A tyrosine sits on one helix of our target, its broad ring next to a valine and a turn away from a small alanine. The target is a DinB superfamily protein from Balneolaceae, and we start with a 72-residue minibinder.

Target sequence: MDIKQSQIDSLIDDVAYLEHEAEALKYVIESVPYDESPEGGRSISEILLYLDHAQQNYYRRVIEDAFKSVRPINLNAYSRPEDTFEVDEDLLKDIQKLLYKISKHRVALLNLIKNIQLIDWEREISRGKETLTLYEFVNQMVRKERSTLKEIADLVMAYQNSKQVQREMQSRNPDQ

Starting binder: MSDREDLSPEERERAQKLIIRILDSFRRLFSNYPELSAKEYRELLEEFIEAFDEARSEGFTRAAFARVLREL

Every structure and binding effect here is predicted by computation, not measured. Each step makes substitutions in the best binder so far, called the baseline.

## Step 1: Phe26Arg

The starting binder has no reliable placement on the target, so Phe26, in its first helix, has no known partners. Does Phe26Arg make the association less stable? Yes, predicted stability falls. The placement stays uncertain, so contacts cannot say why.

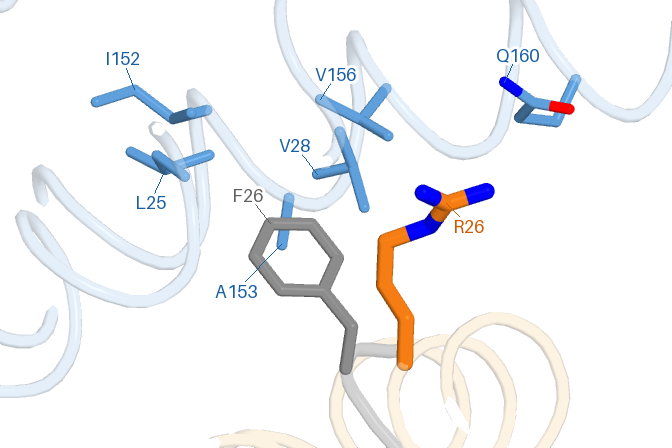
Phe26Arg, with the old side chain in gray, the new in orange and target residues, including Leu25, Val28 and Val156, in blue. Here and below, any dashes link polar atoms that lie close in one sampled model; a bond that most other predictions lack is treated as absent in the text.

## Step 2: Phe26Tyr

Would Phe26Tyr, which adds a hydroxyl to the same ring, raise or lower binding? Neither, most likely, and the modelled placement remains unsettled. Set beside arginine, this suggests that the position prefers an uncharged or aromatic side chain.

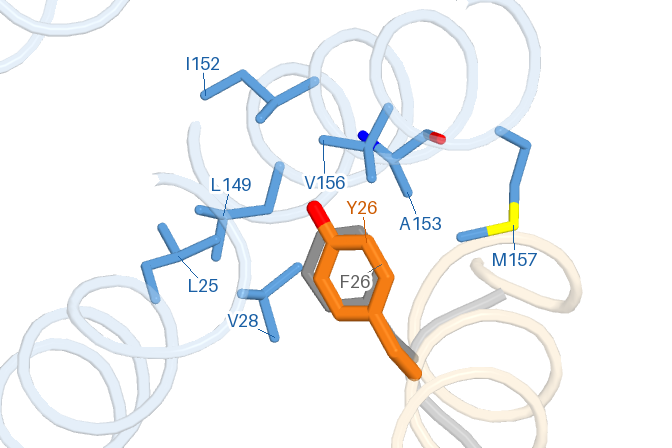
Phe26Tyr near target Leu25, Val28, Ala153 and Val156.

## Step 3: Phe65Asn

Phe65Asn puts a small amide in the binder's third helix, replacing a ring with no established contacts. Is it true that this impairs recognition? No, predicted recognition stays steady, still without a dependable pose.

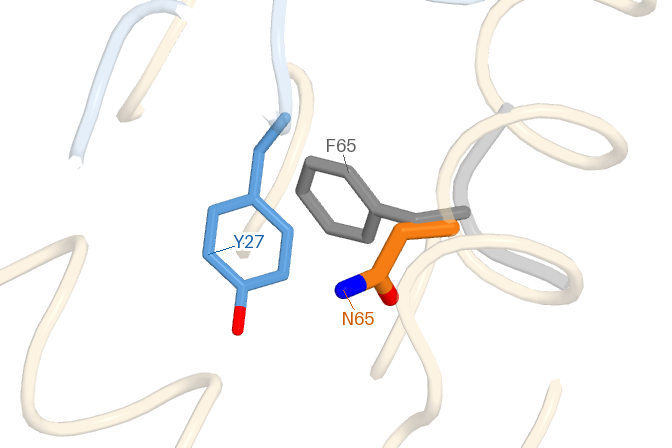
Phe65Asn beside target Tyr27.

## Step 4: Phe52Leu

Phe52, in the binder's second helix, also lacks known partners. Does Phe52Leu destabilize the complex? No, computed stability is about the same. The leucine does settle against target Ala24 and Tyr27, but without a clear gain it is not kept.

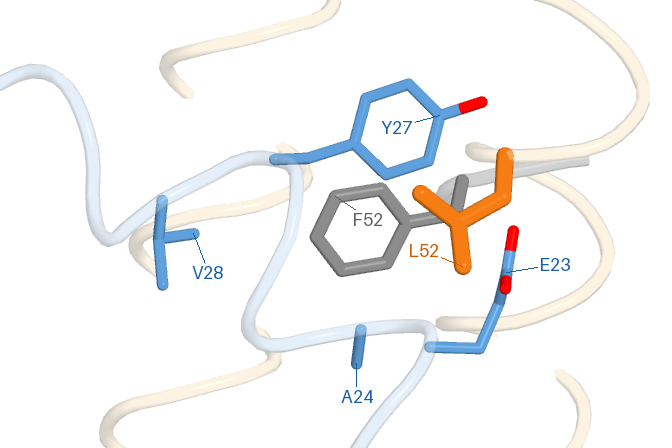
Phe52Leu with target Ala24, Tyr27 and Val28.

## Step 5: Ser31Pro, Tyr41Leu and Leu72His

These substitutions alter the first helix, second helix and tail of the still unplaced baseline. Would they raise or lower binding? Lower it, the prediction says. No reliable pose emerges. Proline may disturb its helix, but the three effects cannot be separated.

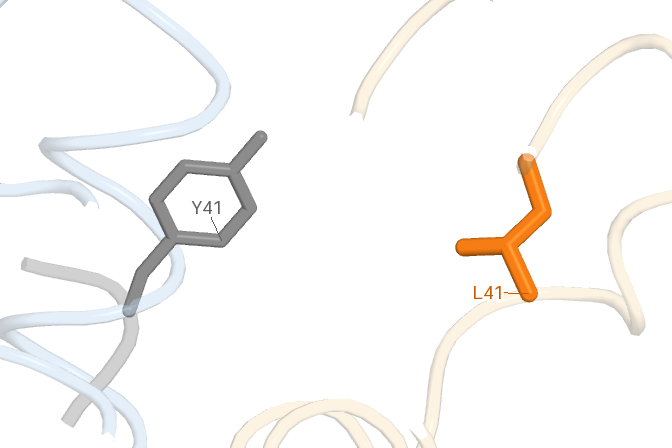
Tyr41Leu, with the old binder laid onto the new pose and no target residue close enough to draw.

## Step 6: Ala38Val, Tyr41Met and Leu69Val

Two substitutions fall in the binder's second helix and one in its third, all without known contacts. Do they impair recognition? They do, as modelled. The placement is again unresolved. Valine's poor fit to helices might contribute, though no substitution is tested alone.

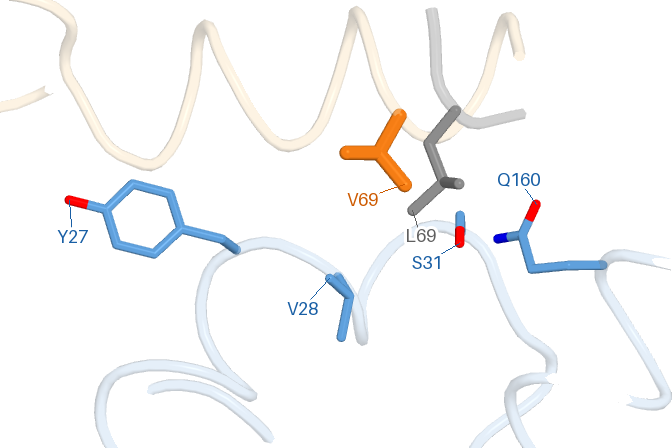
Leu69Val near target Tyr27, Val28, Ser31 and Gln160.

## Step 7: Leu45His

Leu45His replaces a greasy second-helix residue, its partners unknown, with a polar ring. Does association become less stable? No, it is predicted to be far more stable, and this becomes the baseline.

His45 lies against target Tyr17 and Glu21 and hydrogen-bonds to the glutamate. Leucine cannot make that bond, and its directional nature plausibly helps fix the binder in one orientation.

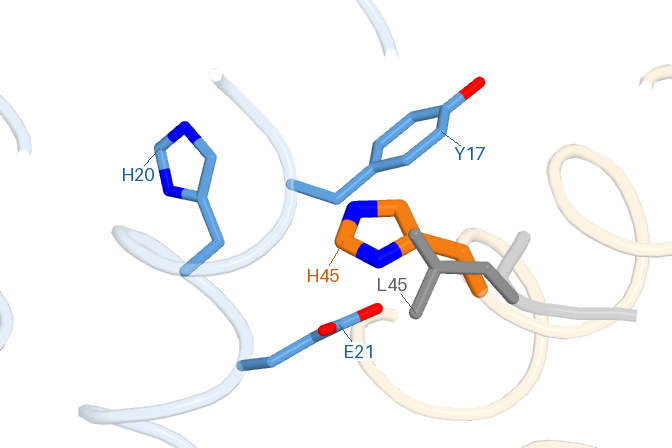
Leu45His with target Tyr17, His20 and Glu21.

## Step 8: Phe52Glu

Binder Phe52 now rests on target Ala24 and Tyr27. Would Phe52Glu be expected to raise or lower binding? Lower it, by a lot.

Glutamate keeps both neighbors, but the binder's first helix repacks. Its Phe26 trades target Val28, Val156 and Met157 for Ile152, while its Ile22 and Leu23 reach target Val28. That rearrangement may matter more than the charge itself.

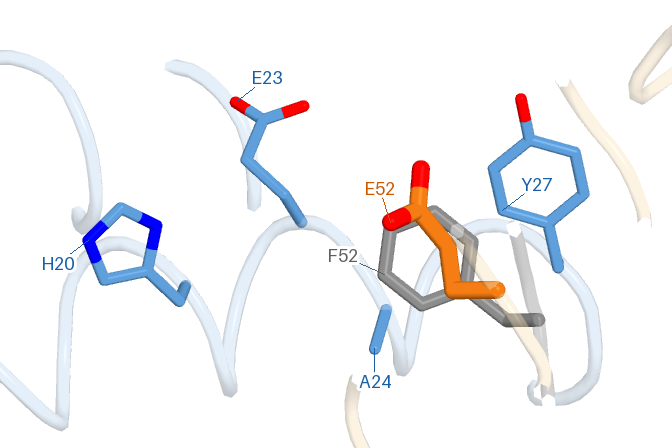
Phe52Glu near target His20, Glu23, Ala24 and Tyr27.

## Step 9: Arg27Phe, Ser31Gly and Arg42Lys

In the baseline, Arg27 touches target Met157, Ser31 hydrogen-bonds to target Asp154, and Arg42 leans on target Tyr17. Would replacing all three impair recognition? No, predicted recognition improves, and all three carry forward.

Phe27 covers target Ala153, Val156 and Met157, although binder Phe26 leaves that methionine. Gly31 loses the hydrogen bond and only grazes target Lys150 and Ala153. Lys42 stays on target Tyr17, and binder Arg70 gains target Ser31. A ring on a hydrophobic patch is an appealing explanation, but the credit belongs to the trio.

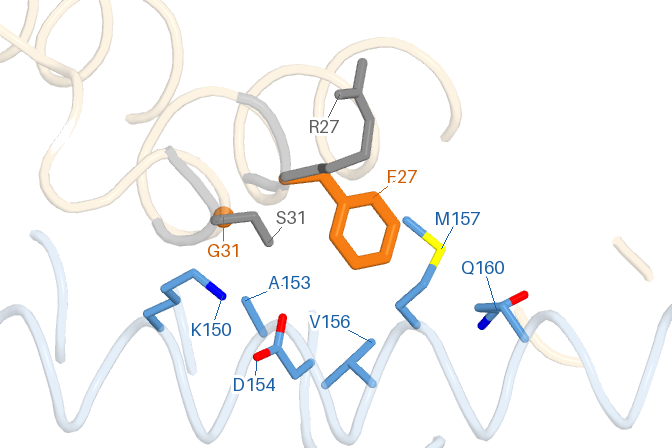
Arg27Phe and Ser31Gly with target Ala153, Asp154, Val156 and Met157.

## Step 10: Tyr33Ala

Binder Tyr33 contacts target Arg146, Ser147 and Lys150 and hydrogen-bonds to the backbone of target Arg143. Does Tyr33Ala make the association less stable? No, computed stability rises, and alanine joins the baseline.

Ala33 keeps only target Arg146, but binder Phe30 gains target Leu25, and binder Pro34 meets target Arg146 and Lys150. Removing a bulky ring, even a well-connected one, seems to let its neighbors sit closer.

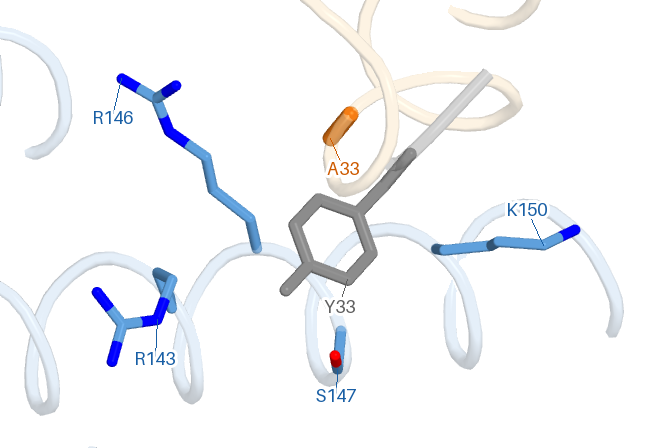
Tyr33Ala with target Arg143, Arg146, Ser147 and Lys150.

## Step 11: Ile49Leu

Ile49, in the binder's second helix, touches target His20. Would Ile49Leu raise or lower predicted binding? Neither, so isoleucine stays. Leucine reaches the same histidine, suggesting that either shape serves, although binder Arg56 slips off target Tyr27.

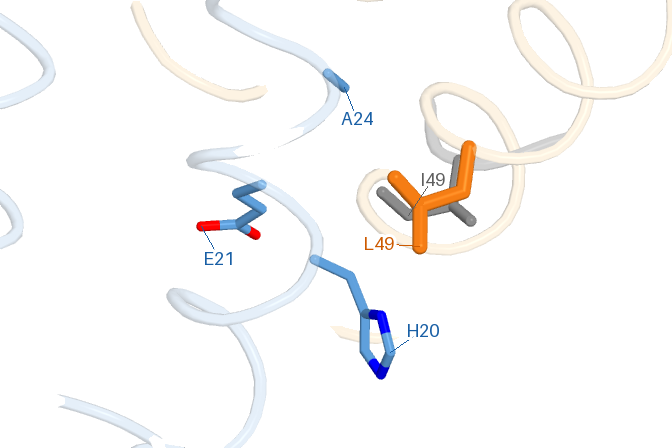
Ile49Leu beside target His20, Glu21 and Ala24.

## Step 12: Ile22Arg

Ile22, in the binder's first helix, only brushes target Val28. Is it true that Ile22Arg impairs recognition? Yes, predicted recognition suffers.

Arginine reaches target Tyr27, while binder Arg56 and Phe65 lose that ring and binder Arg62 loses target Lys26. The newcomer may displace better partners, a cost that new contacts from binder Leu29, Phe30 and Ala33 apparently fail to repay.

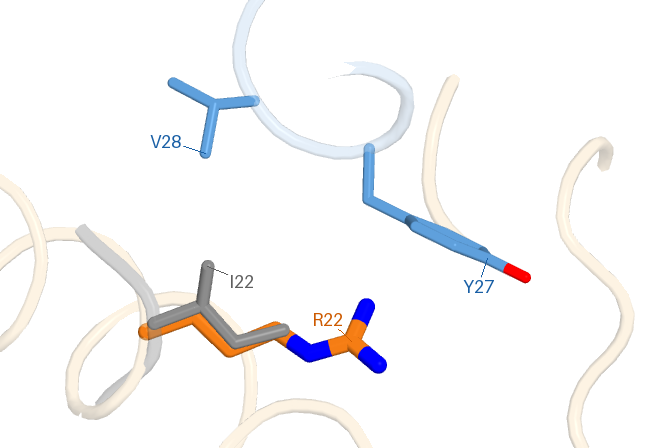
Ile22Arg near target Tyr27 and Val28.

## Step 13: Phe52Glu

Binder Phe52 still lies on target Ala24 and Tyr27. Does Phe52Glu destabilize the current baseline's complex? No, this time predicted stability is about the same, and the baseline stands.

Glutamate again keeps both partners. Binder Arg56 loses target Tyr27, but binder Phe26 holds its contacts, and its neighbors Leu29, Phe30 and Ala33 add some. The substitutions adopted since step 8 may have made the first helix harder to dislodge.

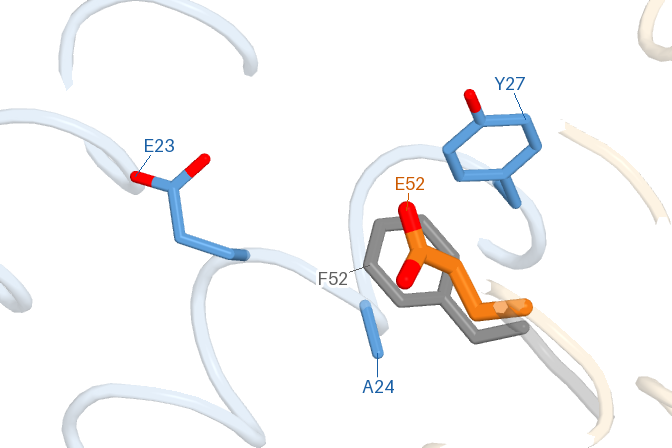
Phe52Glu with target Glu23, Ala24 and Tyr27.

## Step 14: Pro34Thr

Binder Pro34 sits against target Arg146 and Lys150. Should we expect Pro34Thr to raise or lower binding? Neither, so proline remains. Threonine keeps target Lys150 and swaps Arg146 for Ser147, apparently an even trade.

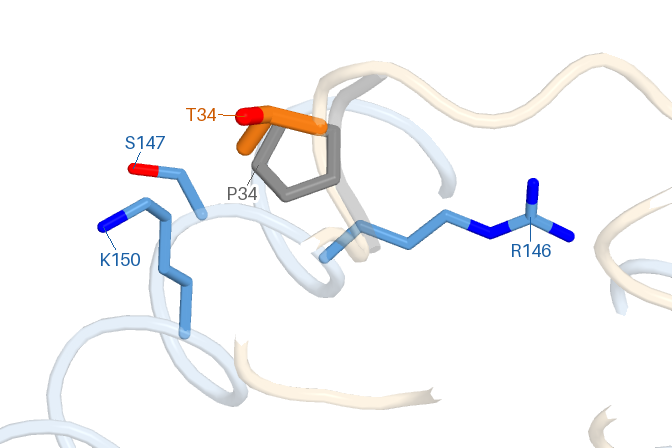
Pro34Thr beside target Arg146, Ser147 and Lys150.

## Step 15: Tyr41Phe

Binder Tyr41 nestles among target Tyr17, Glu21 and Arg146, hydrogen-bonding to the glutamate. Would Tyr41Phe impair recognition? No, modelled recognition holds steady, leaving the baseline as it is. Phenylalanine loses the bond but keeps those three neighbors and adds target Leu149, so the ring seems to matter more than the hydroxyl.

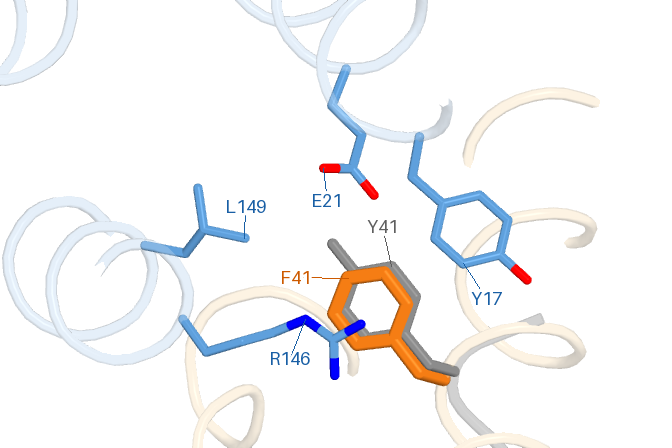
Tyr41Phe among target Tyr17, Glu21, Arg146 and Leu149.

## Step 16: Ala63Lys

Ala63, in the binder's third helix, makes no lasting contact with the target. Does Ala63Lys weaken the association? No, predicted stability hardly moves, and alanine stays. Lysine finds no partner either, which probably explains the indifference.

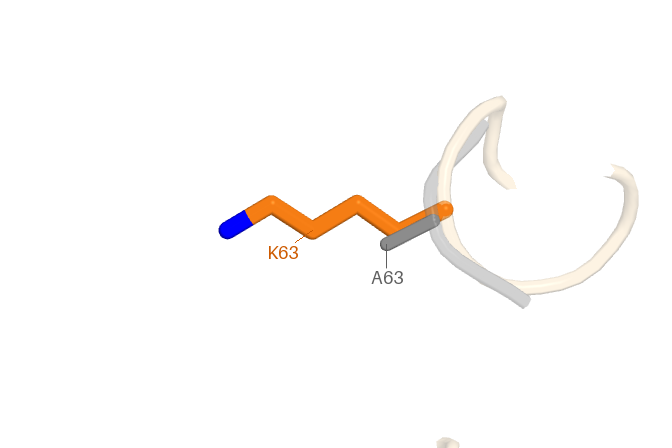
Ala63Lys, with no target residue close enough to draw.

## Step 17: Phe30Val, Phe65Ile and Ala66Thr

Binder Phe30 touches target Glu21, Leu25 and Leu149, while binder Phe65 and Ala66 touch target Tyr27 and Glu30, respectively. Would these substitutions raise or lower binding? Lower it sharply, according to the prediction.

Ile65 and Thr66 keep their partners, but Val30 reaches only target Leu149 and Ala153. Binder Phe26 loses target Val28 and Val156, and binder Tyr41 stops packing against target Glu21. Shrinking Phe30 may undermine this cluster, though its effect is not isolated.

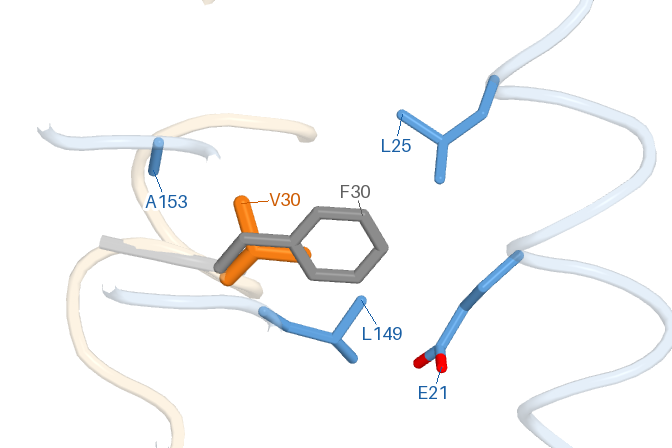
Phe30Val with target Glu21, Leu25, Leu149 and Ala153.

## Step 18: Phe48His

Phe48, in the binder's second helix, contacts target Glu21 and Ala24. Is it true that Phe48His impairs recognition? No, predicted recognition is about the same, and the substitution is not adopted. Histidine merely skims target Ala24. Perhaps in compensation, binder Leu29 reaches target Glu21, and binder Phe30 forms a backbone hydrogen bond with target Lys150.

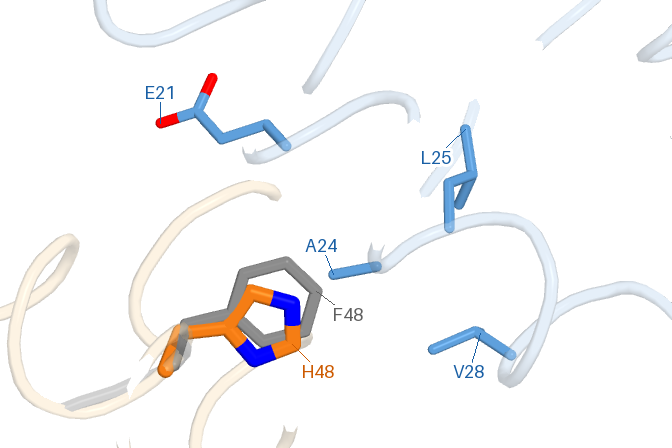
Phe48His near target Glu21, Ala24, Leu25 and Val28.

## What this target wants

The best design carries Arg27Phe, Ser31Gly, Tyr33Ala, Arg42Lys and Leu45His. It has a confidently modelled interface and is predicted to bind far better than the start.

Its sequence: MSDREDLSPEERERAQKLIIRILDSFFRLFGNAPELSAKEYKELHEEFIEAFDEARSEGFTRAAFARVLREL

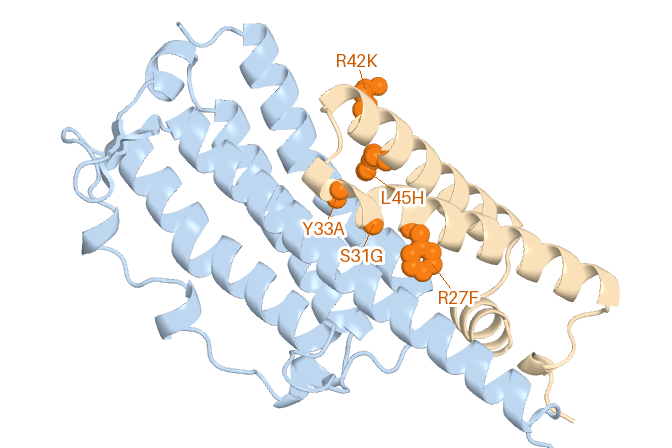
The final complex, with the target in pale blue, the binder in pale orange and side chains that differ from the start as orange spheres.

The predictions favor histidine at binder position 45, where it meets target Tyr17 and hydrogen-bonds to Glu21. They also favor large hydrophobic rings at binder positions 26, 27 and 30, covering target Leu25, Val28, Leu149, Ala153, Val156 and Met157, though the evidence for 27 and 30 comes from grouped substitutions. Binder position 33 does better small, and 41 accepts tyrosine or phenylalanine.

Binder Phe52, Arg56, Arg62 and Phe65 surround target Tyr27, while the binder's last residues make backbone hydrogen bonds to target Lys163 and Arg167. Binder positions 34, 48, 49 and 63 tolerate the alternatives tried.

The predictions argue against arginine at binder positions 22 and 26, and for caution with glutamate at 52, whose cost depends on the rest of the design. Above all, they favor keeping binder Phe26 on target Val28 and Val156, contacts that vanish in both of the largest predicted losses.